# Recognizing an acidic helix-and-loop surface with an antibody Fv

This site on a Streptomyces DUF4326 domain-containing protein mixes carboxylates, which are costly to strip of water, with nonpolar side chains that benefit from burial. A binder must accommodate both at close quarters. All structures and outcomes here are computed predictions, not laboratory measurements.

Target sequence: MTTEPRRIQRRRTPGWTLANATANPNGAVIVSRPSRFGNPFTIADAIEAEMGEPRSACAANYAEWLRVGTEGGWYEETYRIGRQVFDRRRILADLHTLRGKDLACTCPLPEPGQPDHCHAAVLLELARKEPTP

Starting Fv: VH: QVQLQQSGPELVRPGVSVKISCKGSGHISTEVPAHWVRQSHVKSLEWIGVIILEDGSTNYNQRFKGKATMTVDKSSSTAYLELARLTSEDSAIYYCSRAHKMLGFALQYWGQGTTLTVSS VL: DIMLTQSPLSLPVSLGDQASISCRSSQGLLNSAGKTFREWYLQKPGQSPKLLIYKVSFRYSGVPDRFSGSGSGTDFILKISRVEAEDLGVYYCFQSLQGFGTFGGGTKLEIK

Predicted structure:
Amino acid sequence: MTTEPRRIQRRRTPGWTLANATANPNGAVIVSRPSRFGNPFTIADAIEAEMGEPRSACAANYAEWLRVGTEGGWYEETYRIGRQVFDRRRILADLHTLRGKDLACTCPLPEPGQPDHCHAAVLLELARKEPTP
Amino acid sequence: QVQLQQSGPELVRPGVSVKISCKGSGHISTEVPAHWVRQSHVKSLEWIGVIILEDGSTNYNQRFKGKATMTVDKSSSTAYLELARLTSEDSAIYYCSRAHKMLGFALQYWGQGTTLTVSS
Amino acid sequence: DIMLTQSPLSLPVSLGDQASISCRSSQGLLNSAGKTFREWYLQKPGQSPKLLIYKVSFRYSGVPDRFSGSGSGTDFILKISRVEAEDLGVYYCFQSLQGFGTFGGGTKLEIK
């Protein structure tokens, strides 16, 4: 029996809880805003920027931002959304806390066999690569 | 709607300098680079450099160091390109380009171009 | 210096043909994470260039789905599945690395 970490959908419906949404014995973490792991590249900004496929573009920006940082002149180290600051270096330093856990975001789950256009899928992949103690 | 309006065409003699402007309007962040690009008959598109309107920091194509100087006026969302010691080889169309913050270093929006003719 | 070489320099086609345009760099266009930044632009006669594809494979808004970008490392390709008259013009690849940009030399797509 494998306990492969999964992306789960956080819902705002009454009765939904993180504990009930996960079968992972390692638990789960909400990674949507206002979590520090939230995606500062918003769907509204992607639409305003005329990016074509806004959800996919936001996830791709998140992945590239964490991977590349300010290299190439595309990104800043931090972004502010309202009162919240999203800090690339802090996220990378804290990735280990996500290893082995299900990650919850409000994004719809993909159809089986289709790519997950969500920053939580990016975090799952990055956390899997963290060193094992 | 985003627009980049460049200053009009320039006809100048060799040896002088010219300063081209590019004024942005619409949803353009001052934190995203403004690019300068030239297009000549001999060499197609050439990237000249990039400047950040917020702090004036620059990166230049090595071929244009000493030729080109980029500056900004952050308050008016205007980028400037000054070209010095002009020769006929500098005759070209000069474009500015900028982007929405989501598209970073891409050349999303382009000015209409400024034609520079250097003739004796 | 990084050089971007496009091929072919001229690509004559009939309407409805598939077209492929190659962009190759003189060295790996890899950042510290092993990835690269590659865009494609189309310039029609008398117009400024227009963004078609960003970050290798993402279509800009309004770009028809007959356009696709792909590639990795030093080799990148723009494909047009069925060329239409509005697709004619000069295609440029562009790359940024460490805050510097570079254009390819261009590929003219024209009617046979």
């Amino acid at each position: 029996m494998t306990t492969e970490p999964r992306r789960i959908q956080r819902r705002r419906t009454p009765g939904w809880t993180l504990a009930n949404a996960t079968a992972n014995p390692n638990g789960a973490v909400i990674v949507s805003r206002p979590s520090r792991f939230g995606n500062p590249f918003t769907i509204a900004d992607a639409i305003e920027a005329e990016m074509g496929e806004p959800r996919s573009a936001c996830a791709a920006n998140y992945a590239e931002w964490l991977r590349v940082g300010t290299e190439g002149g595309w990104y800043e180290e931090t972004y502010r959304i309202g009162r919240q600051v999203f800090d690339r270096r802090r996220i990378l330093a804290d990735l280990h806390t996500l290893r082995g856990k299900d990650l919850a975001c409000t994004c719809p789950l993909p159809e089986p066999g289709q790519p997950d256009h969500c920053h939580a899928a990016v975090l799952l992949e990055l956390a899997r690569k963290e060193p094992t103690p | 709607q985003v627009q980049l309006q460049q200053s009009g065409p320039e006809l100048v003699r060799p040896g002088v300098s010219v300063k081209i402007s590019c004024k942005g309007s619409g949803h353009i962040s001052t934190e995203v680079p403004a690019h300068w690009v030239r297009q000549s008959h001999v060499k197609s598109l050439e990237w000249i450099g990039v400047i950040i309107l917020e702090d004036g920091s620059t990166n230049y194509n090595q071929r244009f160091k000493g030729k080109a100087t980029m500056t900004v006026d952050k308050s008016s969302s205007t980028a400037y390109l000054e070209l010095a010691r002009l020769t006929s080889e500098d005759s070209a169309i000069y474009y500015c380009s900028r982007a929405h913050k989501m598209l970073g270093f891409a050349l999303q929006y382009w000015g209409q171009g400024t034609t520079l003719t250097v003739s004796s | 210096d990084i050089m971007l070489t496009q091929s072919p320099l001229s690509l004559p086609v009939s309407l409805g043909d598939q077209a492929s345009i190659s962009c190759r760099s003189s060295q790996g266009l890899l950042n510290s994470a092993g990835k690269t930044f590659r865009e494609w632009y189309l310039q029609k006669p008398g117009q400024s260039p227009k963004l078609l594809i960003y970050k290798v494979s993402f279509r800009y808004s309004g770009v028809p789905d007959r356009f696709s970008g792909s590639g990795s490392g030093t080799d990148f390709i723009l494909k047009i599945s069925r060329v239409e008259a509005e697709d004619l013009g000069v295609y440029y690849c562009f790359q940024s690395l460490q805050g510097f940009g570079t254009f390819g030399g261009g590929t003219k797509l024209e009617i046979k």

Binder residues are marked HC (heavy chain) or LC (light chain), and unmarked residues belong to the target. Numbering is sequential along each chain. Each variant is made from, and compared with, the best design so far, called the working design.

## The Arg67 helix and the surrounding loops

The first variant is HC M102N + HC Q108K + LC K35W. HC Met102 nestles among Phe41, Asp45, Ala46, Ala49 and Met51, HC Gln108 hydrogen-bonds to the Ala49 backbone, and LC Lys35 lies against Arg67. Swap in all three and the Fv ends up a weaker predicted binder. HC Asn102 keeps a backbone bond to Asn61 but abandons the pocket, a plausible cost, while HC Lys108 loses the Ala49 bond and LC Trp35 moves to Glu64.

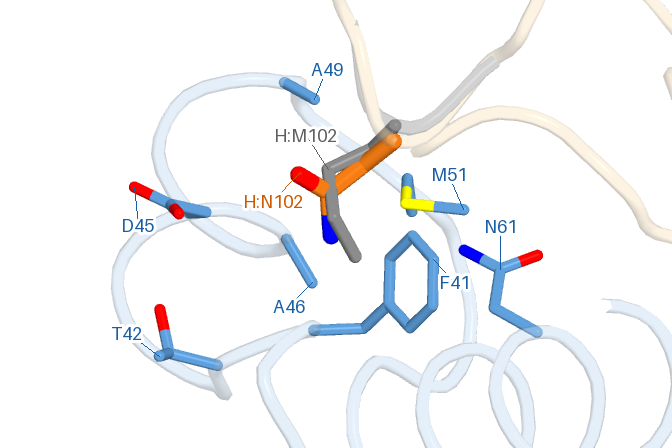
HC M102N amid Phe41, Ala49, Met51 and Asn61, with the old side chain gray, the new one orange and target residues blue. Throughout, dashed lines are the polar contacts of just the one model drawn; the discussion ignores those that don't recur across predictions.

LC K35Y alone replaces the lysine lying against Arg67. The modelled grip tightens, and this becomes the working design. The tyrosine hydrogen-bonds to Arg67 and covers both it and Val68, suggesting that a ring with a polar tip suits this helix.

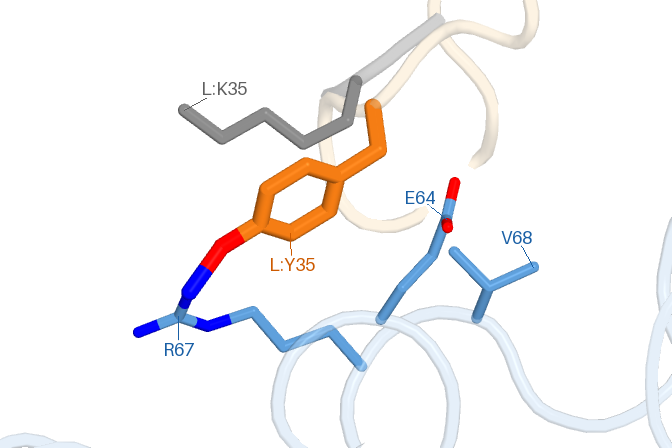
LC K35Y beside Glu64, Arg67 and Val68.

HC E54D shortens an acid with no lasting target contact. It pushes predicted binding essentially nowhere and is not kept. The aspartate also lacks a partner, which probably explains the indifference.

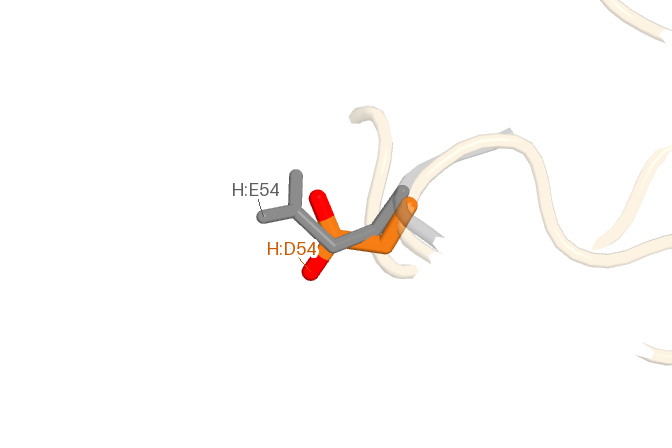
HC E54D, with the old binder overlaid on the new pose and no target residue near enough to draw.

In HC A106K + LC Y35H + LC S61T, the tyrosine changes along with HC Ala106, which grazes Trp74, and LC Ser61, whose backbone pairs with that of Glu50. The Fv ends up a much weaker predicted binder. LC His35 still bonds to Arg67 but misses Val68, while the other two positions keep their contacts. Lost packing may contribute, though it hardly explains so large a fall.

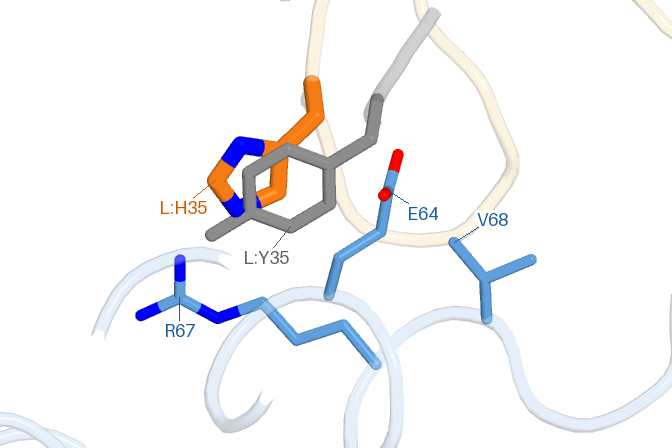
LC Y35H beside Glu64, Arg67 and Val68.

HC L103D + LC N31D + LC G99D replaces residues that respectively rest on Met51, rest on Val68 and brush Gly72. The computed grip loosens drastically, and no reliable pose emerges. Repulsion between the added carboxylates and the acidic site is a likely cause.

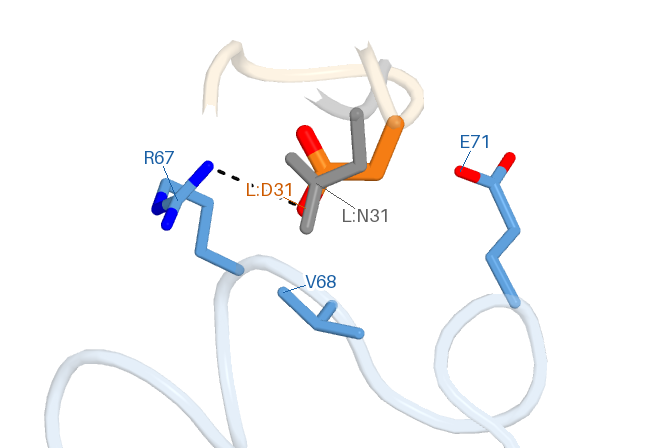
LC N31D with Arg67, Val68 and Glu71.

## The light chain, from Glu50 to Tyr75

LC S61K changes only the serine paired with Glu50. It pushes predicted binding downward. Lysine keeps the same backbone bond and packing without gaining a salt bridge, so the contacts leave the loss unexplained.

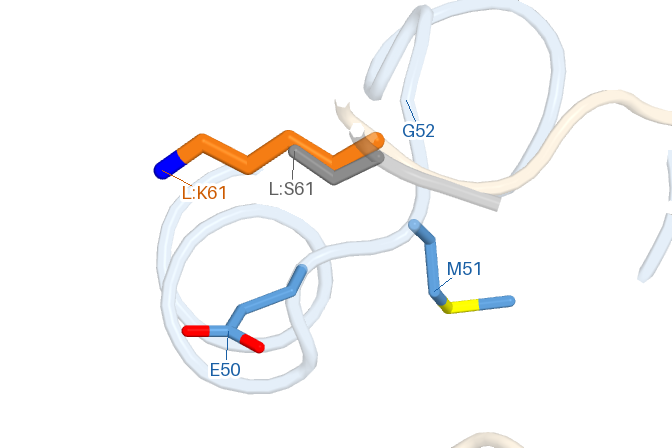
LC S61K beside Glu50, Met51 and Gly52.

LC R59L + LC Y60W + LC G99D alters an arginine salt-bridged to Glu53, a tyrosine bonded to Glu50 and the glycine near Gly72. Swap these in and the modelled binder ends up far weaker. LC Trp60 spreads over Ala49, Glu50 and Met51, but the salt bridge and hydrogen bond vanish. Depriving target acids of partners while adding another acid is probably costly.

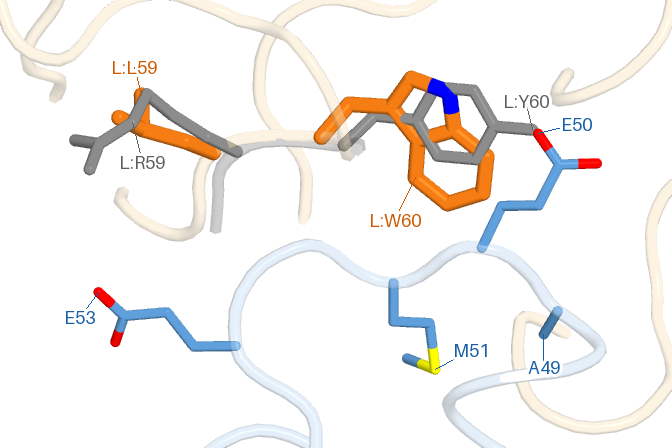
LC Y60W + LC R59L near Ala49, Glu50, Met51 and Glu53.

LC Y35R replaces the ring covering Arg67 and Val68. The predicted grip loosens. The arginine reaches Val68, Trp74 and the Glu71 backbone but leaves Arg67, perhaps repelled by its like charge.

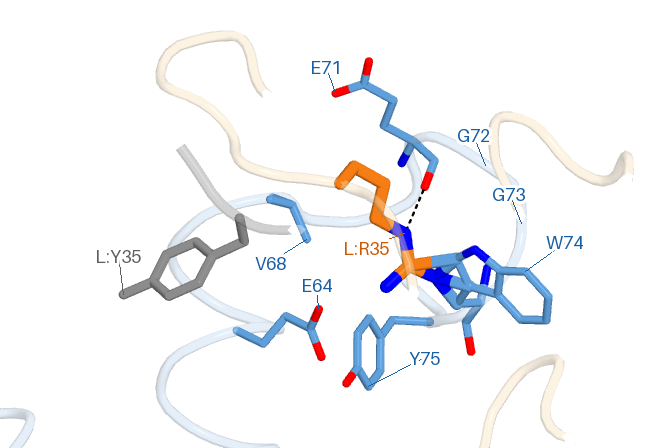
LC Y35R near Val68, Glu71 and Trp74, with the old binder overlaid on the new pose.

HC Y109N + LC S32N + LC Y60L changes a tyrosine skimming Glu48 and Glu50, a serine bonded to Glu71 and the tyrosine bonded to Glu50. Together they push computed binding sharply downward. The replacements make faint contact at most, and LC Tyr35 lets go of Arg67. The missing hydroxyl bonds may matter, but no substitution is isolated.

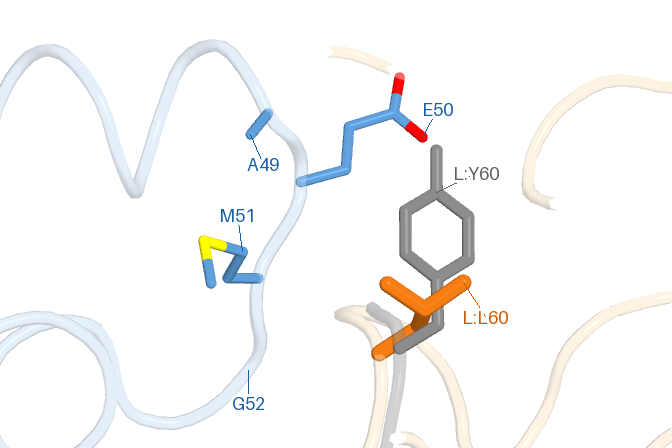
LC Y60L beside Ala49, Glu50, Met51 and Gly52.

HC F105I + LC F37H + LC K55P replaces two phenylalanines flanking Trp74 and a lysine that salt-bridges Glu64 and bonds to Asn61 and Tyr75. The Fv ends up far weaker in the prediction. All three newcomers touch Trp74, and LC His37 bonds to Glu64, but proline cannot reproduce the lysine's polar network, the likeliest loss.

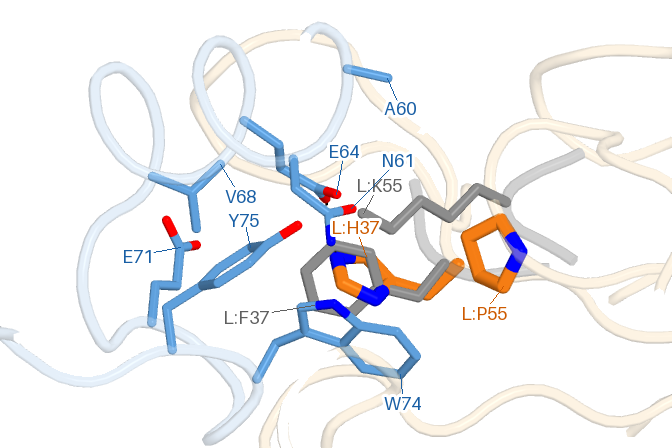
LC F37H + LC K55P among Asn61, Glu64, Trp74 and Tyr75.

## Trp74 and the pocket beside Met51

In HC I52F + HC G104P + LC A33Y, the original isoleucine has no settled contact, the glycine grazes Trp74, and the alanine meets Arg67 and Val68. The modelled grip tightens, and all three enter the working design. HC Phe52 and HC Pro104 close on Trp74, joined by HC His35 and HC Val50, while LC Tyr33 rests on Arg67. Enclosing the indole plausibly outweighs the hydrogen bonds lost by LC Ser32 and LC Tyr35.

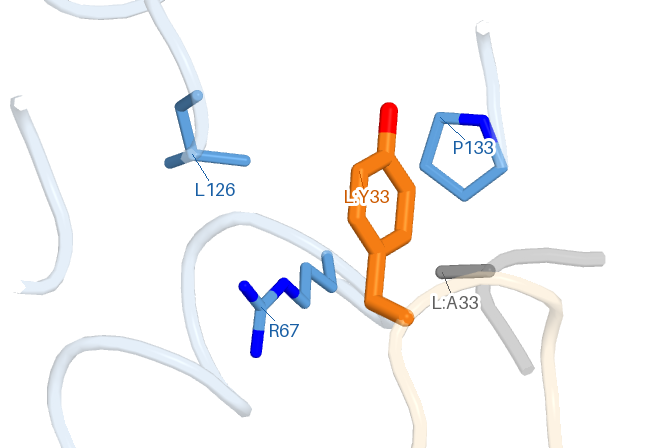
LC A33Y near Arg67, Leu126 and Pro133, with the old binder overlaid on the new pose.

HC V50T + HC M102F + LC S96D changes the pocket methionine and two residues lying against Trp74. This pushes predicted binding downward. HC Phe102 extends the pocket contacts to Ala57, Cys58 and Asn61, but HC Thr50 leaves Trp74 and LC Asp96 loses its backbone bond there. Uncovering the indole may be the cost, so the phenylalanine's own effect remains unknown.

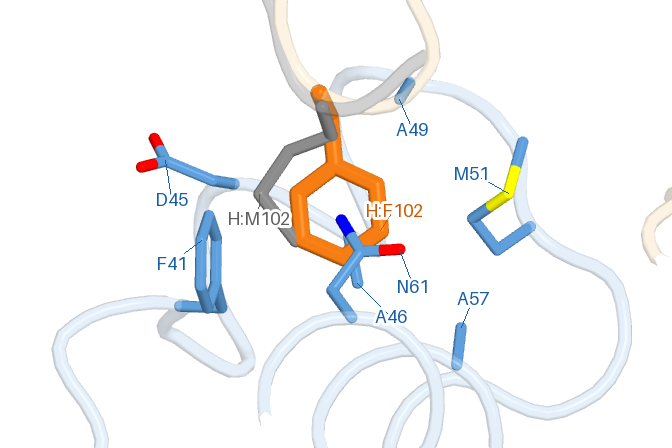
HC M102F amid Phe41, Ala49, Met51, Ala57 and Asn61.

HC L103H + LC R59P + LC Y60R replaces the leucine on Met51, an arginine now only brushing Met51 and Gly52, and the tyrosine on Glu50. Swap them in and the computed binder ends up weaker. HC His103 and LC Pro59 bond to target backbone, and LC Arg60 salt-bridges Glu50. However, HC His35, HC Val50 and HC Phe52 slip off Trp74, which may outweigh those gains.

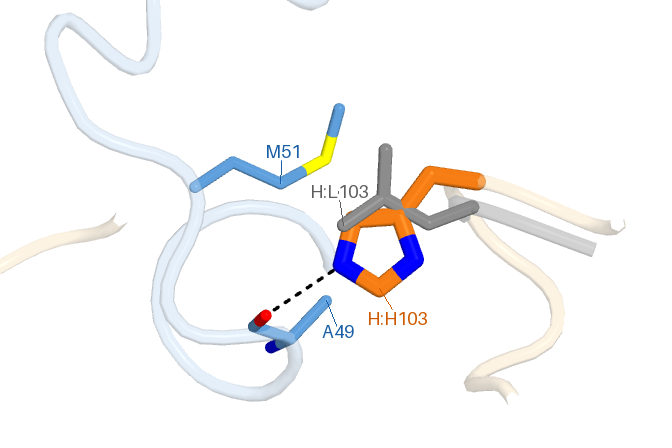
HC L103H beside Ala49 and Met51.

HC Y109V removes a ring that scarcely reaches Glu48. The predicted grip loosens greatly. Valine makes no lasting contact, and the same HC residues leave Trp74. Since asparagine here also accompanies a large loss, the tyrosine may support the binder's own loop geometry.

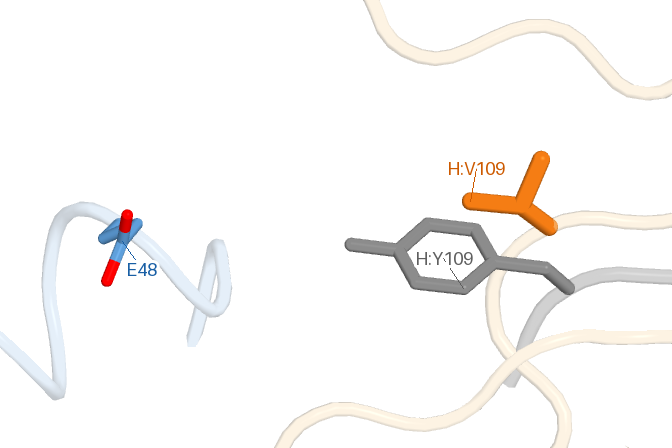
HC Y109V near Glu48.

HC S29K + HC F105H + LC G99R changes a serine without a target partner, a phenylalanine on Trp74 and a glycine grazing Gly72 and Trp74. The set pushes predicted binding upward and joins the working design. LC Arg99 bonds to the Gly73 backbone and lies along Gly73 and Trp74, HC His105 stays on Trp74, and HC Lys29 remains free. LC Asn31 and LC Thr36 gain bonds to Glu71 and Glu64, respectively. Both the new contacts and the added positive charge may help.

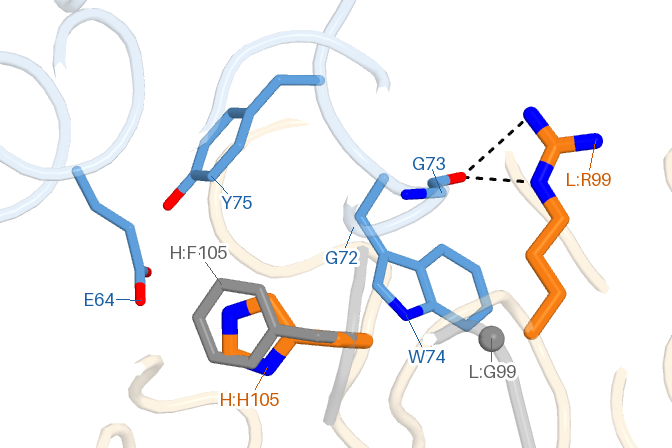
LC G99R + HC F105H around Gly72, Gly73, Trp74 and Tyr75.

## The edge from Gly52 to Ala60

LC F58N replaces a ring lying across Ser56, Ala57 and Ala60. With this swap the Fv ends up a weaker predicted binder. Asparagine finds no steady partner, suggesting that these small helix residues need a broad nonpolar cover.

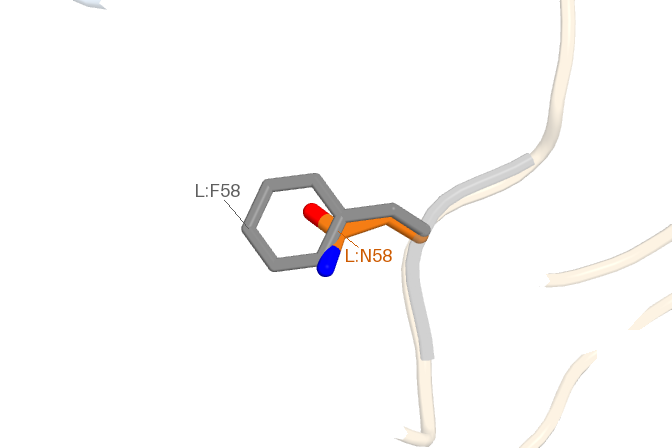
LC F58N, with the old binder overlaid on the new pose and no target residue near enough to draw.

LC R59H changes the arginine loosely skirting Met51, Gly52 and Glu53. The modelled grip neither tightens nor loosens appreciably, so arginine stays. Histidine bonds to Gly52 and Glu53, but LC Tyr54 loses its bond to the Met51 backbone, possibly an even trade.

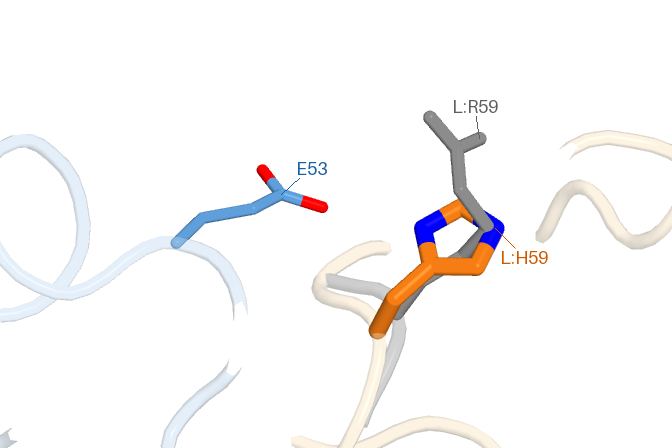
LC R59H beside Glu53.

## The interface as a whole

The best design carries HC S29K + HC I52F + HC G104P + HC F105H + LC A33Y + LC K35Y + LC G99R and is predicted to bind far better than the start.

Final Fv: VH: QVQLQQSGPELVRPGVSVKISCKGSGHIKTEVPAHWVRQSHVKSLEWIGVIFLEDGSTNYNQRFKGKATMTVDKSSSTAYLELARLTSEDSAIYYCSRAHKMLPHALQYWGQGTTLTVSS VL: DIMLTQSPLSLPVSLGDQASISCRSSQGLLNSYGYTFREWYLQKPGQSPKLLIYKVSFRYSGVPDRFSGSGSGTDFILKISRVEAEDLGVYYCFQSLQRFGTFGGGTKLEIK

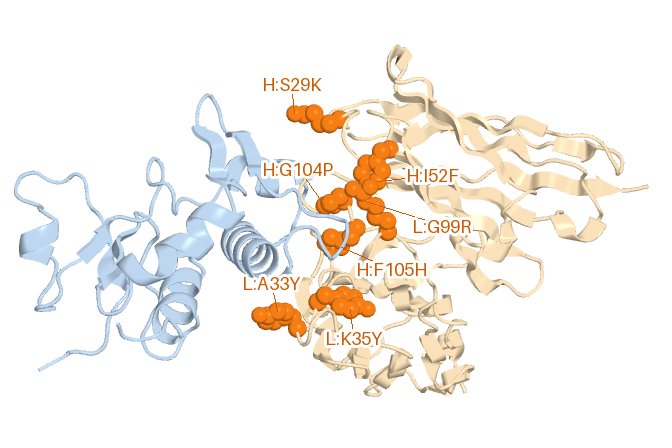
The final complex, with the target pale blue, the binder pale orange and side chains that differ from the start as orange spheres.

The predictions favor enclosing Trp74 with rings at HC 52, HC 104, HC 105 and LC 37, alongside arginine at LC 99. They also favor nonpolar side chains at HC 102 and HC 103 near Met51, lysine at LC 55 for Glu64, and tyrosine at LC 60 for Glu50. These preferences are inferred from combined substitutions.

Single substitutions give firmer support to phenylalanine at LC 58, serine over lysine at LC 61, and tyrosine at both HC 109 and LC 35, although neither tyrosine holds a steady target contact in the final model.

The predictions disfavor variants that add carboxylates facing this acidic surface, strip its glutamates of partners, or trade packing around Trp74 for polar bonds elsewhere. Positive charge is no general remedy, since a basic residue introduced alone at LC 35 or LC 61 weakens modelled binding.